# Nanobody mutations against an Imm30 family immunity protein

Target, from *Methylorubrum podarium*: MSGADRSAWDALRHEVERGGARPHVIDTLIGRLPDRRDAGATAALLSLLSDRAPYDEGMFSILHAAEAADDATYVAGLLESVETLTTAAPRWASIVLMRVLNHEGSRDALVRQVRAAPVAVKEAVRSLAERIDAASPEFRNRTAPVILAAG

Starting nanobody, numbered sequentially: EVQLVESGGGLVEAGGSLRLSCVASGLTSRIKAMAWFRQVPGQEREFVSHISKDGDSTYYADSVKGRFTISRDNAKNAMYLQMNELKPDDTAVYYCAAALDDDGITVFVEAFSFWGQGTQVTVSS

The predicted pose of the binder on its target:
Amino acid sequence: MSGADRSAWDALRHEVERGGARPHVIDTLIGRLPDRRDAGATAALLSLLSDRAPYDEGMFSILHAAEAADDATYVAGLLESVETLTTAAPRWASIVLMRVLNHEGSRDALVRQVRAAPVAVKEAVRSLAERIDAASPEFRNRTAPVILAAG
Amino acid sequence: EVQLVESGGGLVEAGGSLRLSCVASGLTSRIKAMAWFRQVPGQEREFVSHISKDGDSTYYADSVKGRFTISRDNAKNAMYLQMNELKPDDTAVYYCAAALDDDGITVFVEAFSFWGQGTQVTVSS
């Protein structure tokens, strides 16, 4: 990663953590990031999600940027970040997982990848999926395969 | 910033009807979906019904399906819940909620960015 690339990431992180997490600023800073669609970039974006951010618009901008990766890559990034995300931003962790479950491609990728994940990652995914199942029984056909695979 | 204000709650006998209203003000153009939730003291908020921005997609909790109807009036930035055949189990504080994205997750409280203060509905037996 070049020094200019590192500066772009640092600016975004600073706006979210110490700035106002302002949606228009976040949109601008996302546009300055290098055009990378790997699991590491996805995990880095997801790690910026914060339950303390004052404007959901900015958080959705970050989430949409992470979701731009293909399903397999996005899910790999999610699994790299899910333990931290669940602890630091449980609301956004739930939103992220619900969105993955709601699309067949990303849900199938999650089922495939979580089987090989470390126990702590499986537990984080299972816990989030069980919360969704409890809150919305209609989602059971989407949560059940993931809960089983994380088991 | 979005503000939501509910109205139309009250006391009604079992079998009766009420119509709840929710008016949104502020930066409402970014709202993608609206919903009704309800809460009995000591319990978590329960999903009641959801409607998409354009009114094309509606969804109801099983417990209210066939009895409640959600609708929107986008010119007035308003959402309505027509509640028919009310039962004592429908007694709760009803909350209006608004979401900035509608990707199939609007049955879960976390999906909603803005909330009203609630209106009491009491159904006597």

All structures and outcomes here are computed predictions, not measurements.

## Round 1: R30K/L100F

Could R30K/L100F give the binder a tighter hold?

Prediction: No, a much looser hold. In the parent sequence, CDR1's Arg30 grazes target Glu57, while CDR3's Leu100 rests against target Asp56, Glu57 and Phe60. The variant has no reliable placement. Phenylalanine may be too bulky, but either mutation could be responsible.

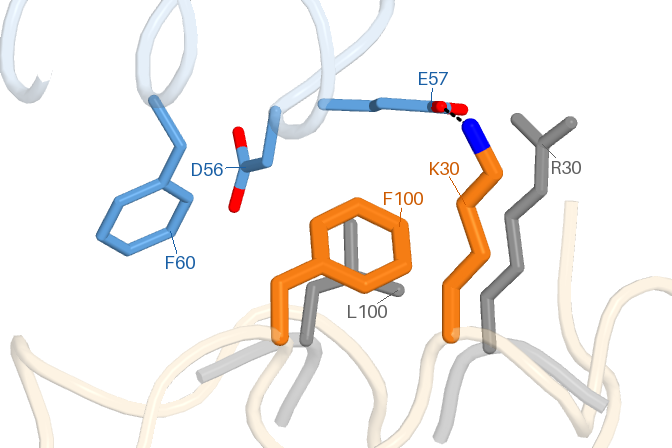
R30K/L100F near target Asp56, Glu57 and Phe60, with old side chains gray, new ones orange and target residues blue. Throughout, dashed lines are the polar contacts of just the one model drawn; the description keeps to bonds found in a majority of the models.

## Round 2: D101G/F108Y

Does D101G/F108Y damage the interface?

Prediction: Yes, binding likely suffers greatly, and no dependable pose emerges. Glycine removes the side chain linking CDR3's Asp101 to target Phe60, His64 and Arg99. Tyrosine adds a hydroxyl where binder Phe108 meets a largely nonpolar patch, including target Met98, Ile132 and Ala135. Either could hurt.

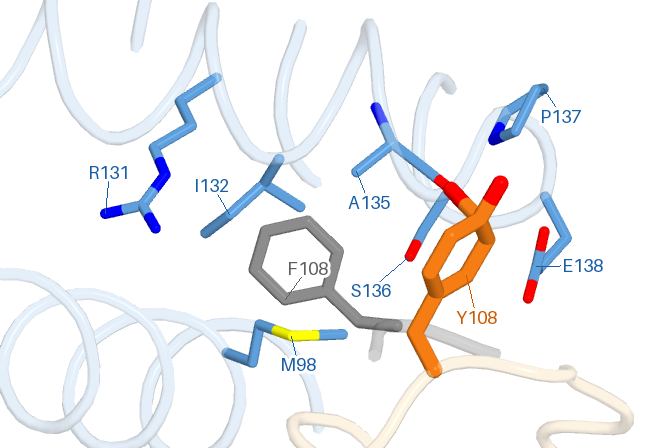
F108Y near target Met98, Ile132 and Ala135.

## Round 3: D103S/I105T

Is D103S/I105T worth pursuing for binding?

Prediction: Not for binding; it's about unchanged. CDR3's Asp103 gives up a salt bridge to target Arg99 and hydrogen bonds to Asn102 and His103, suggesting these are dispensable. Binder Thr105 brushes target Asn102 and Phe139, where isoleucine had no stable contact. The parent sequence stays.

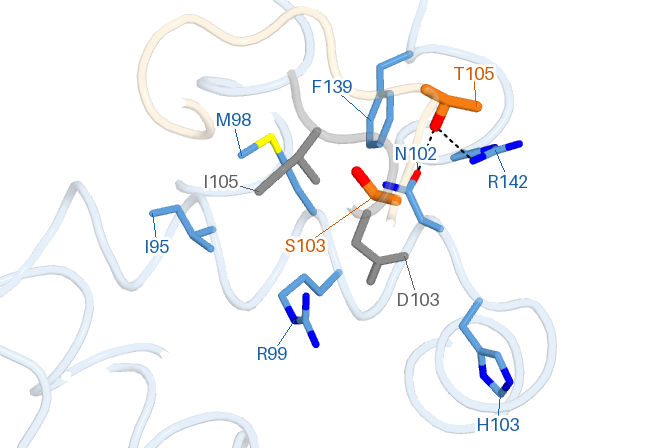
D103S/I105T near target Arg99, Asn102, His103 and Phe139.

## Round 4: V107F

Could V107F tighten the binder's hold?

Prediction: No, the hold stays similar. CDR3's Val107 skims target Ser136, and the larger phenylalanine reaches target Phe139. This aromatic contact brings no evident gain, and the mutation is not kept.

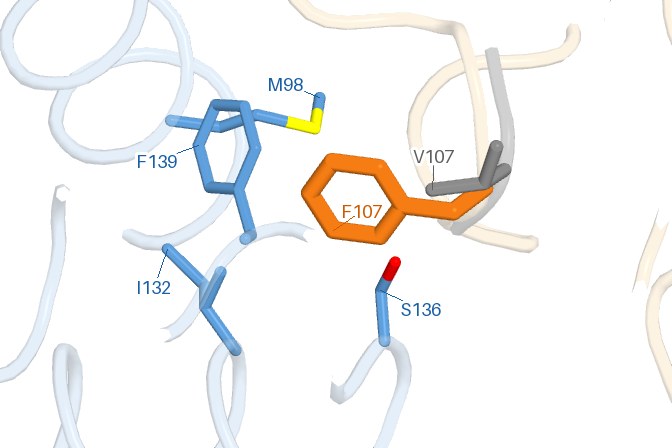
V107F near target Ser136 and Phe139.

## Round 5: L100E

Would L100E harm the interface?

Prediction: Yes, binding likely suffers badly, leaving the binder's position uncertain. Glutamate puts a negative charge where leucine lay against target Asp56, Glu57 and Phe60, so repulsion and lost hydrophobic contact are plausible causes.

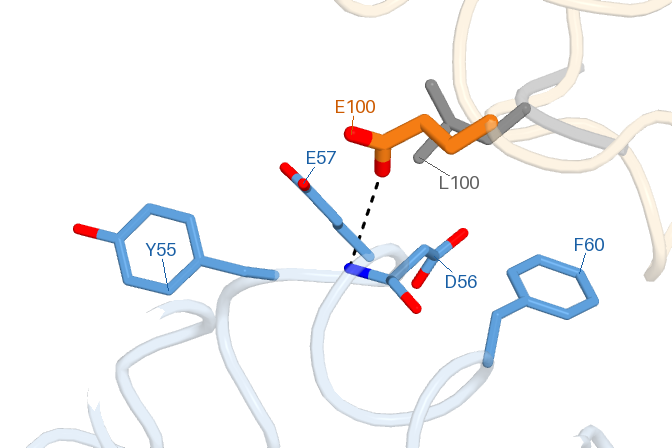
L100E near target Asp56, Glu57 and Phe60.

## Round 6: L100I/V107F

Is the L100I/V107F variant worth pursuing?

Prediction: Yes, it binds better and becomes the parent sequence. Binder Ile100 keeps leucine's three partners, while Phe107 only grazes target Ser136. Elsewhere, binder Arg30 settles against target Glu57, and Ile105 against target Asn102. Since V107F alone changed little, isoleucine's branched shape probably helps, alone or in combination.

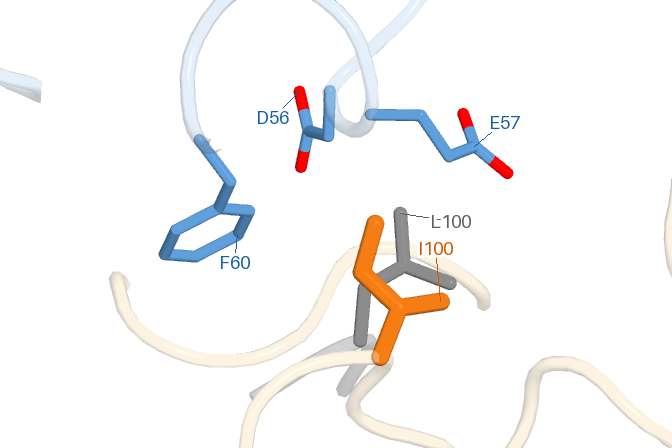
L100I near target Asp56, Glu57 and Phe60.

## Round 7: D103K/A111V

Could D103K/A111V give the binder a firmer grip?

Prediction: Yes, a tighter hold, and both mutations carry forward. CDR3's Val111 reaches target Met98, adding hydrophobic contact that alanine lacked. Binder Lys103 keeps the backbone hydrogen bond to target Asn102 but trades its salt bridge for a like-charge approach to target Arg99. Binder Asp102 now pairs with that arginine, perhaps compensating. Neither mutation can be credited alone.

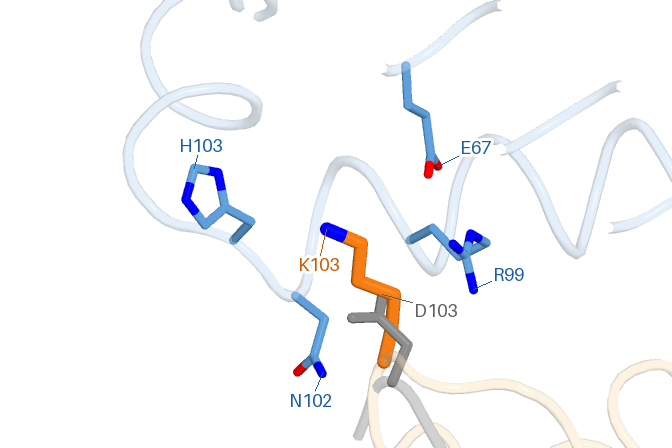
D103K near target Arg99, Asn102 and His103.

## Round 8: D101S/S113F

Does D101S/S113F weaken the interface?

Prediction: Yes, binding likely drops sharply, with no trustworthy pose. In CDR3, serine cannot keep Asp101's salt bridge to target Arg99, and phenylalanine cannot make Ser113's side-chain hydrogen bond to target Asp56. Either loss could matter.

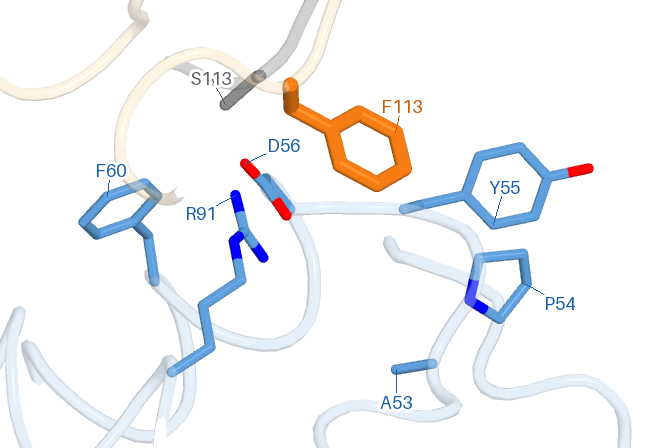
S113F near target Tyr55, Asp56 and Phe60.

## Round 9: F114V

Is F114V worth taking further?

Prediction: No, it binds far worse and cannot be placed convincingly. CDR3's Phe114 only brushes target Glu57, so contacts explain little. Its ring may instead support the loop's shape.

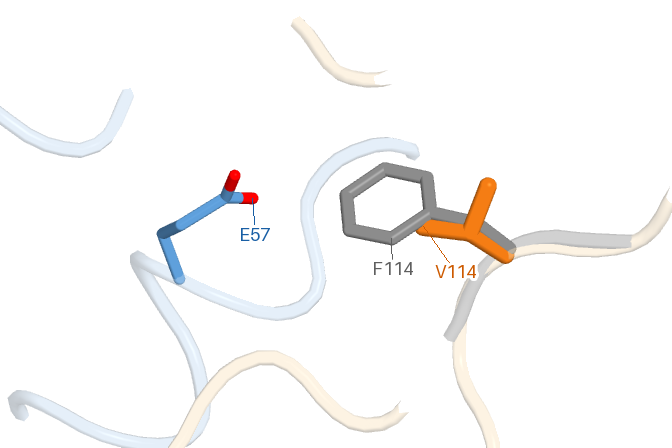
F114V near target Glu57, with the variant overlaid on the parent's pose.

## Round 10: I105D

Could I105D strengthen the binder's hold?

Prediction: No, a far looser hold. CDR3's Ile105 now lies against target Met98, Arg99 and Asn102, whereas aspartate only skims Met98 and Asn102. Binder Asp102 also loses its bonds to target His64 and Arg99. A short, charged side chain seems a poor substitute for this hydrophobic packing.

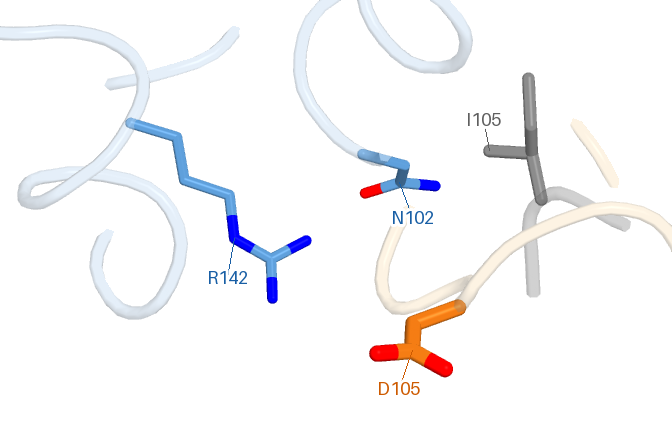
I105D near target Asn102 and Arg142, with the parent overlaid on the new pose.

## Round 11: D101S/I105P

Would D101S/I105P damage the interface?

Prediction: Yes, binding likely suffers severely, and the pose is unresolved. Binder position 101 again loses the charge that pairs with target Arg99. Proline replaces Ile105 beside target Met98 and may distort the loop. Their effects cannot be separated.

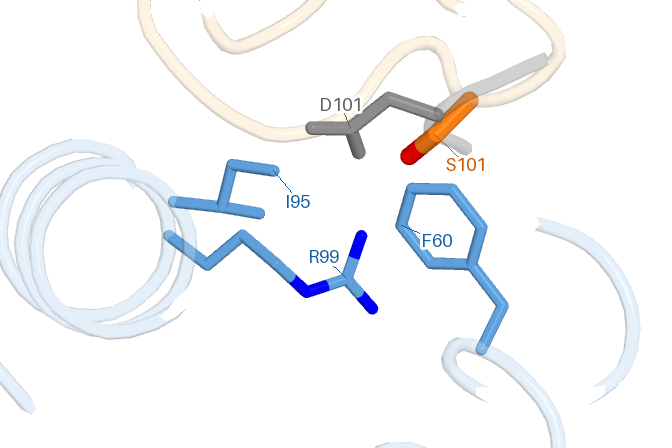
D101S near target Phe60, Ile95 and Arg99, with the variant overlaid on the parent's pose.

## Round 12: T106Y

Is the T106Y variant worth pursuing?

Prediction: Yes, it binds far better and becomes the parent sequence. Neither threonine nor tyrosine at this CDR3 position contacts the target consistently. However, binder Gly104 gains a backbone hydrogen bond to target Asn102, and binder Ile105 and Phe107 both meet target Phe139. Tyrosine may act indirectly by shaping the loop.

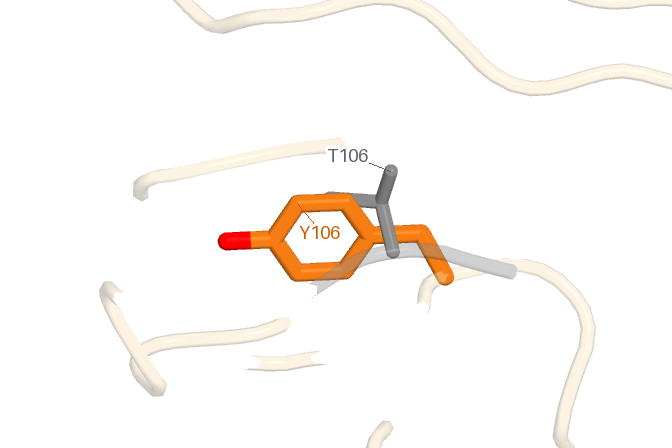
T106Y, with no target residue close enough to draw.

## Round 13: I100W/G104T

Could I100W/G104T give the binder a tighter hold?

Prediction: No, a much looser hold, with no credible placement. Tryptophan may crowd target Asp56, Glu57 and Phe60, where isoleucine fits. Threonine may restrict the CDR3 backbone where Gly104 bonds to target Asn102. Either could be the cause.

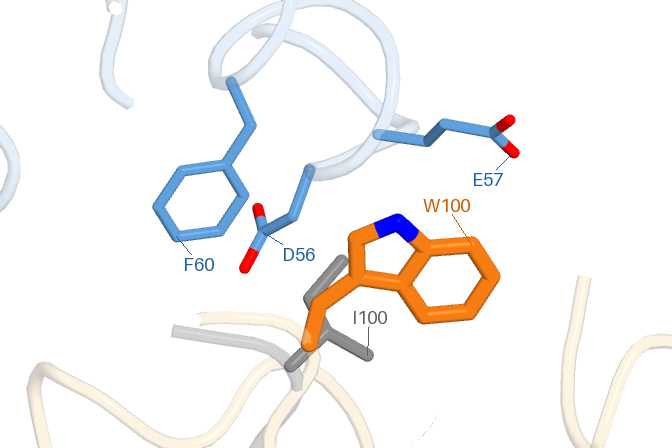
I100W near target Asp56, Glu57 and Phe60.

## Round 14: F108I

Does F108I hurt the interface?

Prediction: Yes, binding likely suffers. Binder Phe108 spans target Met98, Arg131, Ile132 and Ala135, while isoleucine reaches only Met98. Binder Phe107 also leaves target Phe139, and a new salt bridge from binder Lys103 to target Glu67 does not compensate. The patch seems to need a broad ring as well as hydrophobicity.

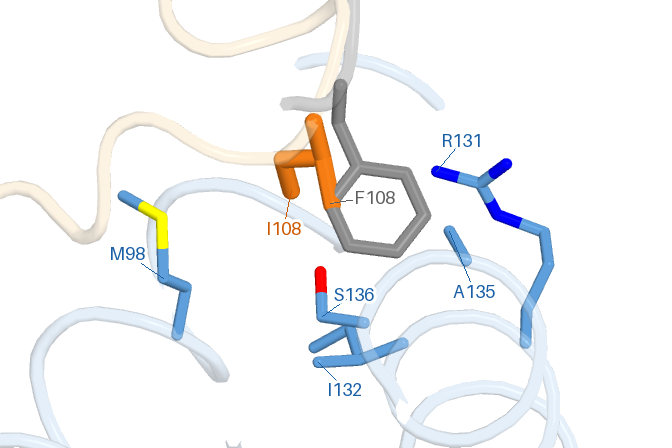
F108I near target Met98, Arg131, Ile132 and Ala135.

## Round 15: D102G

Is D102G worth pursuing for binding?

Prediction: No, it binds much worse. CDR3's Asp102 loses its salt bridge to target Arg99, and binder Phe108 slips off target Ile132 and Ala135, although binder Asp101 gains contact with target His64. Both lost charge and added flexibility could contribute.

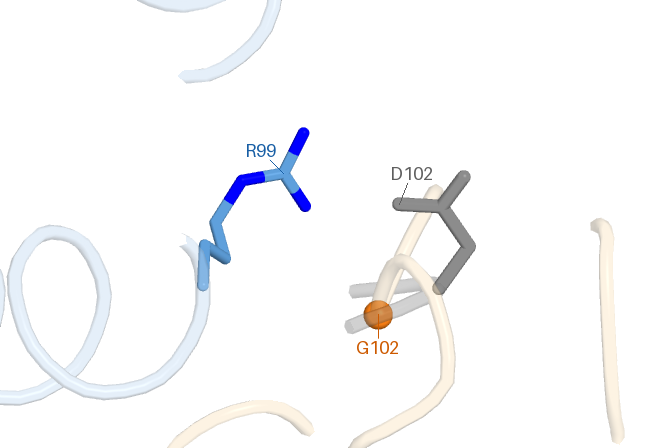
D102G near target Arg99.

## What this target wants

The best design, from round 12, carries L100I/D103K/T106Y/V107F/A111V and is predicted to bind far better than the start.

Final sequence: EVQLVESGGGLVEAGGSLRLSCVASGLTSRIKAMAWFRQVPGQEREFVSHISKDGDSTYYADSVKGRFTISRDNAKNAMYLQMNELKPDDTAVYYCAAAIDDKGIYFFVEVFSFWGQGTQVTVSS

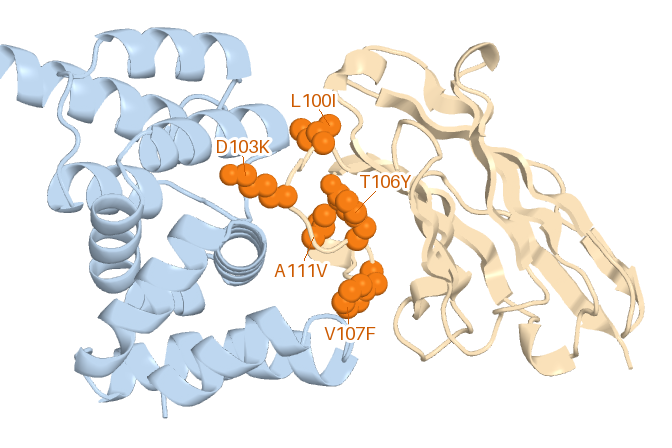
The final complex, with the target pale blue, the binder pale orange and mutated side chains as orange spheres.

The predictions favor an interface carried by CDR3. Binder position 100 suits a medium-sized aliphatic residue against target Asp56, Glu57 and Phe60. Acidic residues at 101 and 102 pair with target Arg99, whereas 103 needs no negative charge. Binder Ile105, Phe107, Phe108 and Val111 cover the hydrophobic surface around target Met98, Ile132 and Phe139, with phenylalanine preferred at 108. Tyr106 and Phe114 appear to help indirectly. Binder Glu110, never varied, engages target Arg91, Ser94 and Arg131.

The predictions argue against negative charge at binder positions 100 and 105, glycine at 102, and smaller side chains at 108 and 114. Aromatics at 100 or 113, tyrosine at 108, proline at 105 and replacing Asp101 or Gly104 also look risky, though these appear only in paired mutations.